The target is a winged helix-turn-helix transcriptional regulator from Anaeromonas.

Target sequence: MNREHIGKYLGMIHRLHITLIDKRLEPYDISHGQLFLLLAIYNKEGITQNDLCEMYKIDKAAVSKSIKKLIDEDFLIRERDNKDKRKQLLYLTNKAKNFEGEFRSVLQAIEEDSTKGLSMDELNSFFNVSNKIIDNLSNKLSI

Starting binder sequence: SRERLREKVREGQEALRNPNLSRQDLTGHMFALHMQAEEHSPEALATYERFRAVKKTAPVAELRRLLEQVVEALARAA

The predicted pose of the binder on its target:
Amino acid sequence: MNREHIGKYLGMIHRLHITLIDKRLEPYDISHGQLFLLLAIYNKEGITQNDLCEMYKIDKAAVSKSIKKLIDEDFLIRERDNKDKRKQLLYLTNKAKNFEGEFRSVLQAIEEDSTKGLSMDELNSFFNVSNKIIDNLSNKLSI
Amino acid sequence: SRERLREKVREGQEALRNPNLSRQDLTGHMFALHMQAEEHSPEALATYERFRAVKKTAPVAELRRLLEQVVEALARAA
């Protein structure tokens, strides 16, 4: 009897999900690499690039590249903290502020498309199992 | 829904009462209308795509006219 391996599903889910994200965000000149970074800044202006690295377990170079793209597209401004000049604080532009409702609606649509046909119990089980897998992997990698 | 469409039209109309919207203001307001354009108005969607193509190069007055066109087309669909 062949056993299923979680790596197959993790890979397929990831590739399909980022394809859907890129399709949905293309009209706004945003891609999957910027999605959750921009969301975090909508939720809390003044967050730092280092905070984003820790929050999403993403390396500094990747976060820096994605933030630069968001700045180049006029979604963000970056300001040095007056009290700690090593901190780079991230703030929304008027473009981003005017777009927030649409951005959140697009995120909701992606979630609805991804979870169509799942019950609340199935969703909760997915979150619980996923957190355990994340913990196992994080512990093994000492992160 | 038609209720969300009407709400978005009102928001666009209200934004356009300010004669001094910047390029960034106009772009954010246009982006806020994309889902309604896609769902309700092929004319609005075509104008949206024209806006995207010229948003960094066209005069602010032209970007404003394109936003006005999208809002008007959505108002007709409402």

All structures and binding outcomes described here are computational predictions, and none comes from an experiment.

## Mutant 1: H29Q

The replacement H29Q, in the binder's second helix, strengthens predicted binding. His29 rests against the target's Asn98, and glutamine does the same. Its flexible amide may fit there more easily than the imidazole, although the contacts reveal no difference. This mutant becomes the parent.

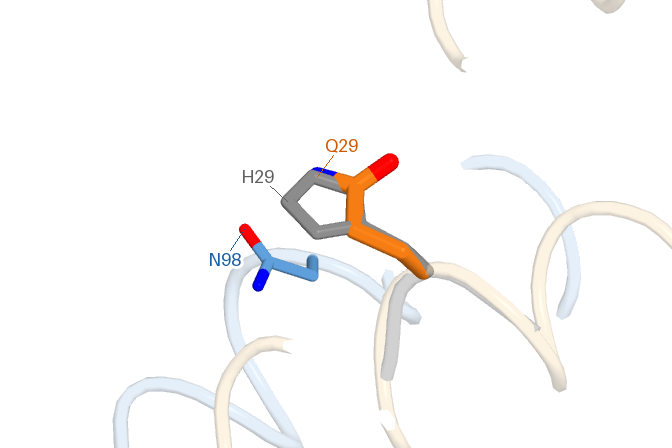
H29Q beside the target's Asn98, with the old side chain in gray, the new one in orange and the target in blue. Dashes in these pictures mark polar contacts in a single prediction; only those that persist from model to model count as bonds in the text.

## Mutant 2: R52A

With R52A, in the third helix, predicted binding is much weaker. Arg52 lies against the target's Glu26 and Pro27, hydrogen-bonds to their backbone and forms salt bridges with Glu26 and Asp29. Alanine has neither the reach nor the charge for this, which probably explains why no reliable complex emerges.

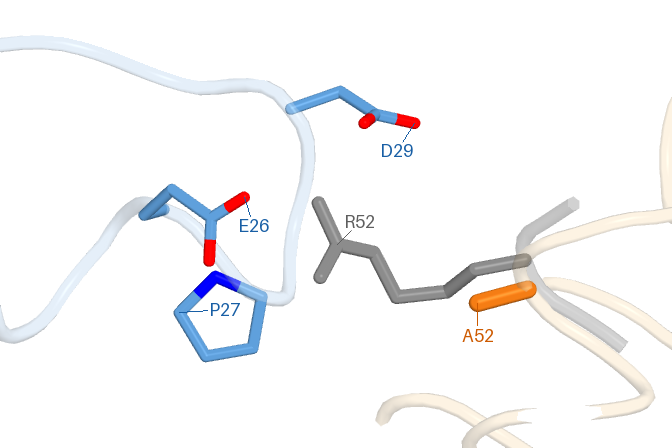
R52A with the target's Glu26, Pro27 and Asp29.

## Mutant 3: M35Q

M35Q, in the second helix, gives stronger predicted binding. Met35 packs against the target's Glu102 and Ser105 and makes a backbone hydrogen bond with Glu102. Glutamine keeps that bond, adds side-chain hydrogen bonds to both residues, and packs against Glu102 and Val106. An amide seems to suit these polar neighbours better than a thioether. The parent now carries H29Q/M35Q.

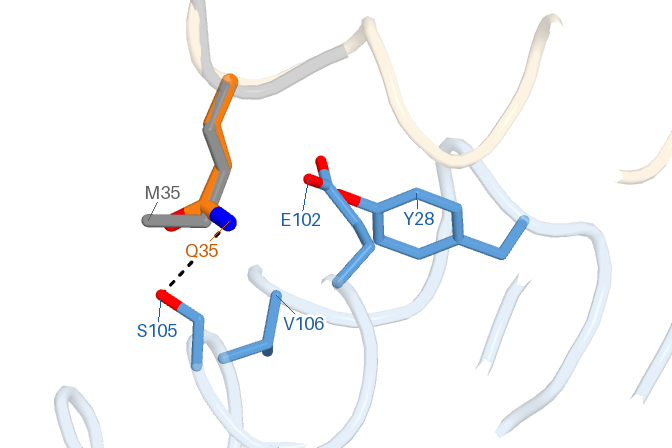
M35Q with the target's Tyr28, Glu102, Ser105 and Val106.

## Mutant 4: F31Y

Predicted binding is essentially unchanged by F31Y. Phe31, in the second helix, sits among the target's Tyr28, Phe75, Lys95 and Phe99. Tyrosine preserves this packing and adds a hydrogen bond to the target's Asp29, a gain perhaps offset by the cost of removing water from the hydroxyl. The parent keeps phenylalanine.

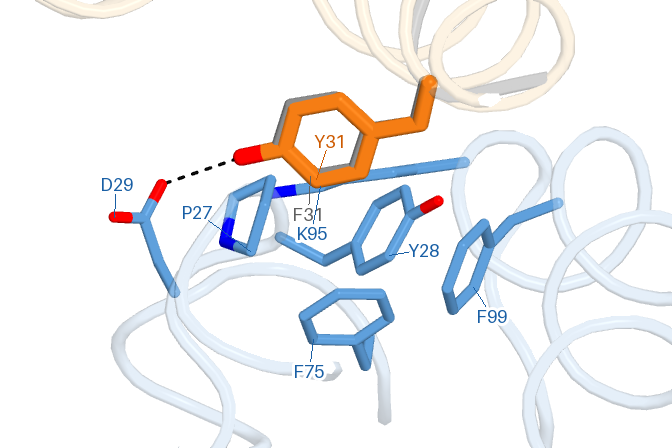
F31Y with the target's Tyr28, Asp29, Phe75, Lys95 and Phe99.

## Mutant 5: H34N

H34N sharply weakens predicted binding. From the second helix, His34 packs against the target's Pro27 and Tyr28, hydrogen-bonds to Tyr28 and makes a backbone hydrogen bond with Glu102. The mutant cannot be placed with confidence. Asparagine can form hydrogen bonds too, so the loss may reflect histidine's greater reach and flat ring.

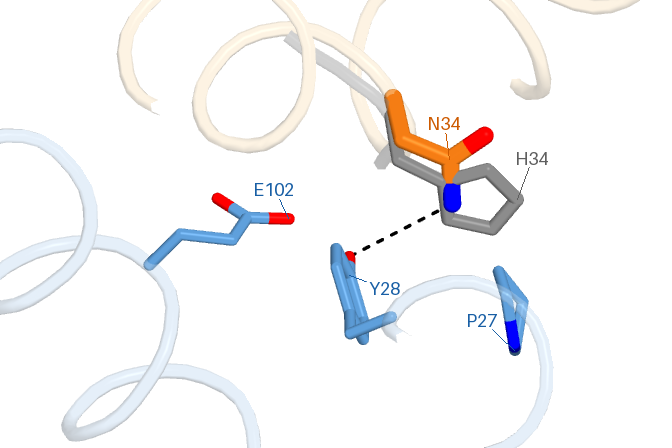
H34N with the target's Pro27, Tyr28 and Glu102.

## Mutant 6: D25T

The D25T mutant is predicted to bind far more weakly. Asp25, early in the second helix, hydrogen-bonds to the target's Asn94 and makes a backbone hydrogen bond with Asn98. With threonine, the binding geometry becomes uncertain. A neutral, branched side chain may be unable to meet Asn94 as the carboxylate does.

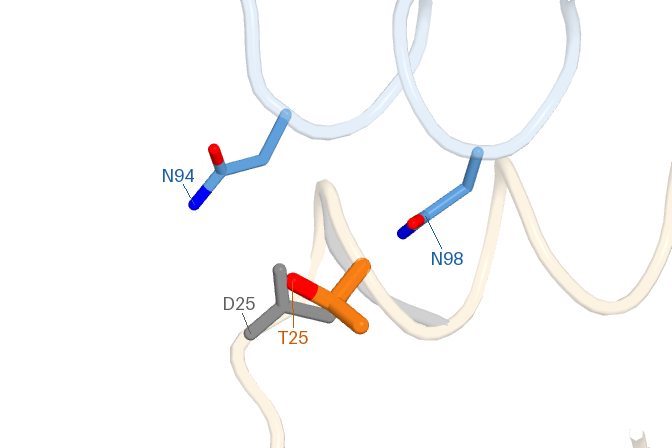
D25T laid onto the parent's pose, with the target's Asn94 and Asn98.

## Mutant 7: F31M

F31M makes predicted binding weaker. Methionine reaches the same target residues as Phe31 (Tyr28, Phe75, Lys95 and Phe99), but the binder's Gln29 loses its contact with Asn98. A flexible chain probably fills this largely aromatic pocket less well than a ring and may let the helix shift.

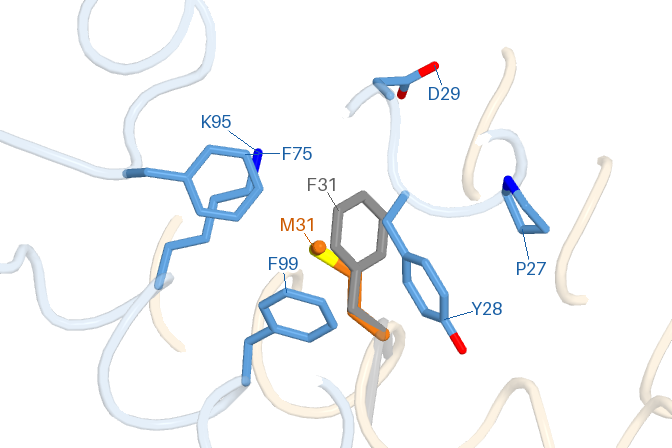
F31M with the target's Tyr28, Phe75, Lys95 and Phe99.

## Mutant 8: Q35K

Q35K leaves predicted binding about where it was. Lysine retains the backbone hydrogen bond with the target's Glu102 and the bond to Ser105, but gives up glutamine's side-chain bond to Glu102 and its packing on Glu102 and Val106. Positive charge near the glutamate might compensate, though no salt bridge appears. Gln35 stays in the parent.

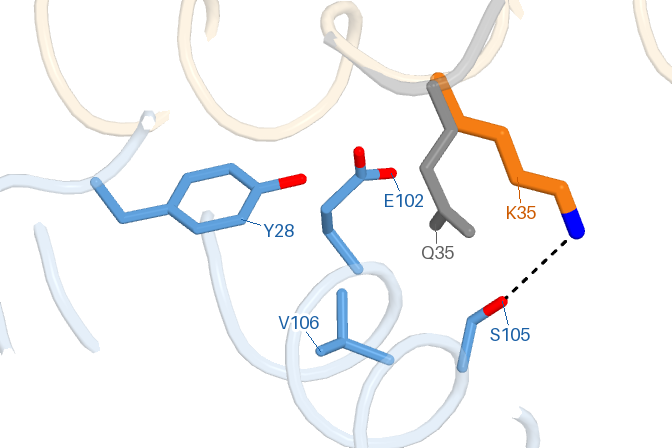
Q35K with the target's Glu102, Ser105 and Val106.

## Mutant 9: F31L

Predicted binding is weaker with F31L. Leucine still touches the target's Tyr28, Phe75 and Phe99 but no longer packs against Lys95, and the binder's Lys56 loses its hydrogen bond to the backbone of Asp72. Together with the methionine and tyrosine mutants, this suggests that the pocket prefers an aromatic ring to an aliphatic chain.

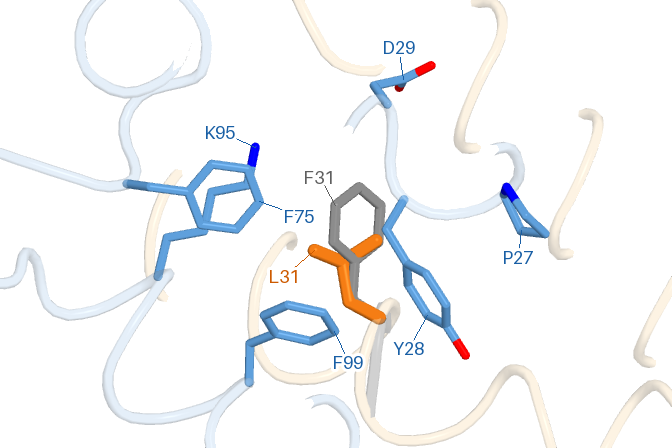
F31L with the target's Tyr28, Phe75, Lys95 and Phe99.

## Mutant 10: R52L

R52L brings a large fall in predicted binding. Leucine offers more packing surface than alanine, but cannot reproduce arginine's salt bridges with the target's Glu26 and Asp29 or its hydrogen bonds to the backbone. No dependable arrangement is found, so nonpolar bulk appears insufficient at this acidic patch.

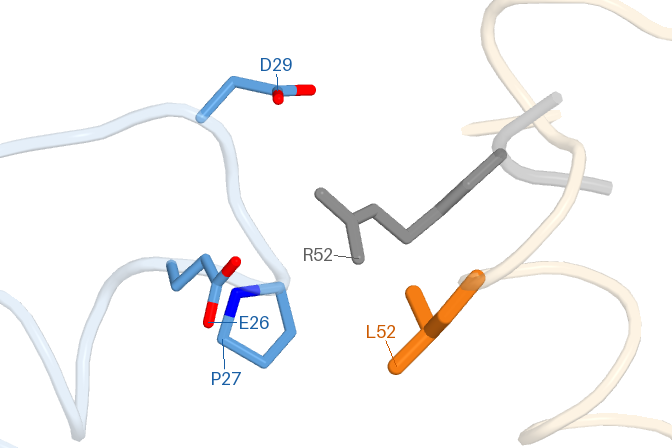
R52L with the target's Glu26, Pro27 and Asp29.

## Mutant 11: A32L

Under A32L, predicted binding becomes much weaker. Ala32, in the second helix, only grazes the target's Asn98 and Glu102, and the leucine mutant has no well-defined bound position. Such light contact need not mean spare room: a larger side chain may push the helix away from the target.

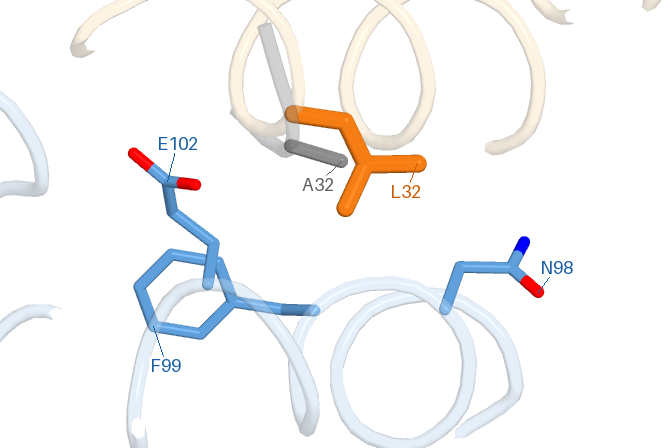
A32L with the target's Asn98, Phe99 and Glu102.

## Mutant 12: G28Y

G28Y greatly weakens predicted binding. The binder's Gly28, also in the second helix, brushes the target's Lys95, Asn98 and Phe99. The lack of a side chain probably allows a close approach that a tyrosine ring would obstruct, and the mutant yields no convincing complex.

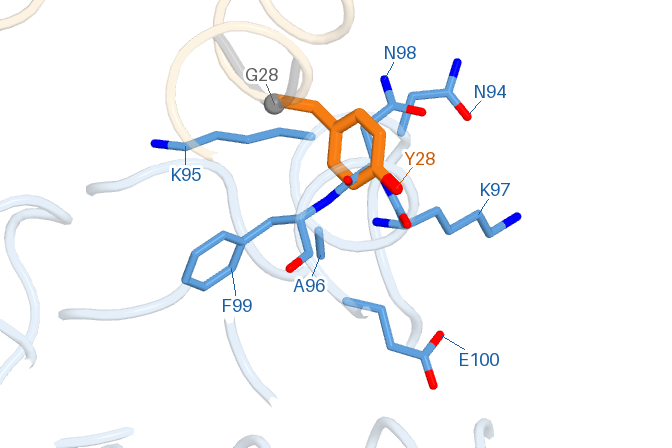
G28Y laid onto the parent's pose, with target residues including Lys95, Asn98 and Phe99.

## Mutant 13: K56Y

Far weaker predicted binding follows K56Y. Lys56, in the loop after the third helix, forms a salt bridge with the target's Glu73 and a hydrogen bond to the backbone of Asp72. Tyrosine removes the charge and the flexible reach, a likely reason that the mutant's placement is unresolved.

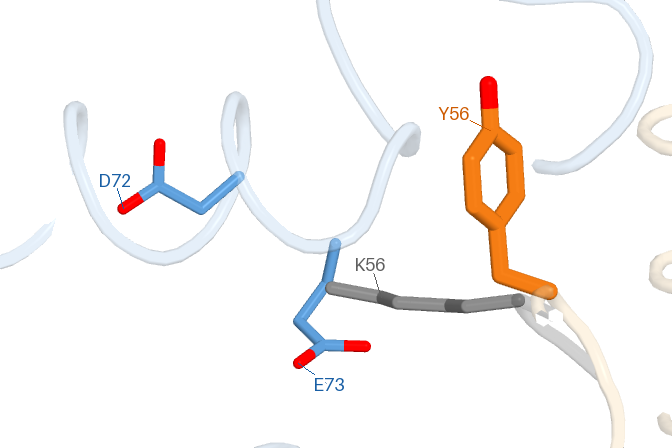
K56Y laid onto the parent's pose, with the target's Asp72 and Glu73.

## Mutant 14: A32K

For A32K, predicted binding is much weaker than for the parent. Lysine could in principle pair with the target's Glu102, which Ala32 touches only lightly, yet no credible complex results. Since leucine has the same effect, size is a more likely cause than charge.

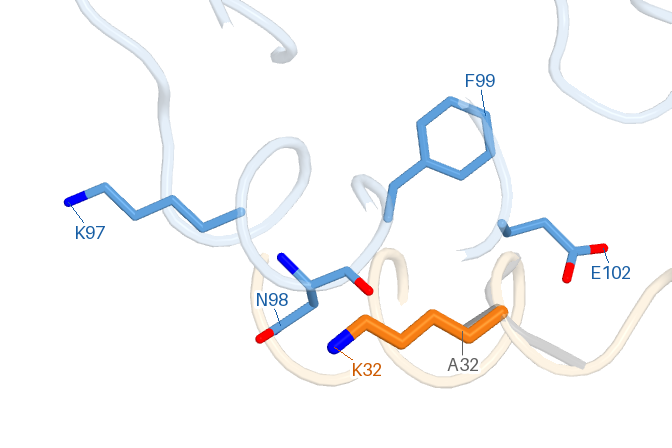
A32K laid onto the parent's pose, with the target's Lys97, Asn98, Phe99 and Glu102.

## Mutant 15: Q29F

Q29F makes predicted binding stronger. Phenylalanine packs against the target's Asn98, as glutamine and histidine do. Its broad nonpolar face may cover that residue more effectively, but the contacts do not account for the ordering of these side chains. This mutant becomes the parent.

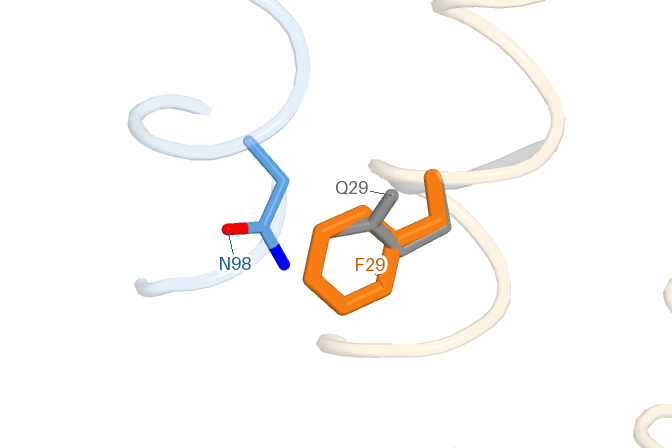
Q29F beside the target's Asn98.

## Mutant 16: R52L

Made in the Phe29 parent, R52L again leaves predicted binding far weaker. Arginine's bonds to the target's Glu26, Pro27 and Asp29 are unavailable to leucine, and the complex is once more uncertain. The gain at binder position 29 evidently cannot make up for their loss.

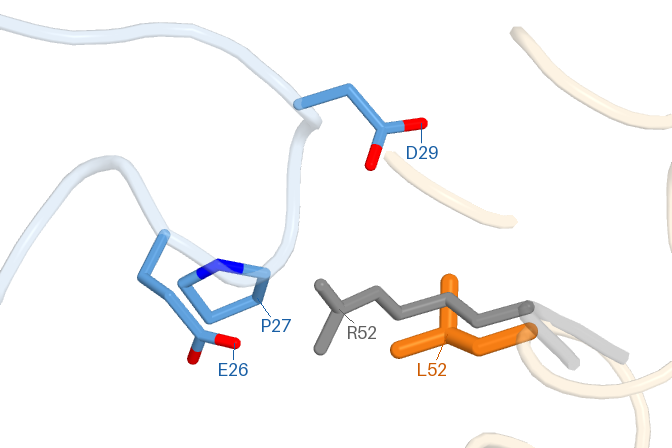
R52L with the target's Glu26, Pro27 and Asp29.

## The final design and the target's preferences

The best design carries H29F/M35Q relative to the start. Its predicted binding is much stronger than that of the starting binder, and its interface is modelled with confidence.

Final binder sequence: SRERLREKVREGQEALRNPNLSRQDLTGFMFALHQQAEEHSPEALATYERFRAVKKTAPVAELRRLLEQVVEALARAA

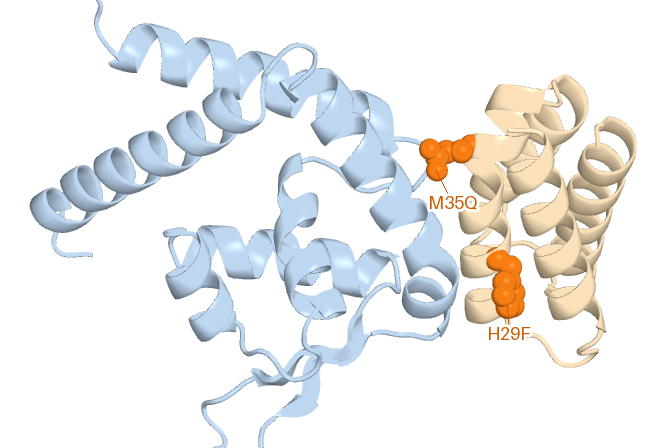
The final complex, with the target in pale blue, the binder in pale orange and the side chains that differ from the start as orange spheres.

Along the binder's second helix, the predictions favor an aromatic ring at position 31, phenylalanine or tyrosine, in the pocket formed by the target's Tyr28, Phe75, Lys95 and Phe99. They also favor keeping His34 against Pro27 and Tyr28, and Asp25 beside Asn94. Phenylalanine is the best residue tried at binder position 29, next to Asn98. At position 35, a long polar side chain, glutamine or lysine, suits Glu102 and Ser105.

Beyond that helix, the predictions favor positive side chains facing the target's acidic residues: Arg52 for Glu26 and Asp29, and Lys56 for Glu73 and the backbone of Asp72. They argue against removing either charge, placing an aliphatic chain at position 31, substituting asparagine for His34 or threonine for Asp25, and enlarging Gly28 or Ala32, whose small size appears to let the binder sit close to the target.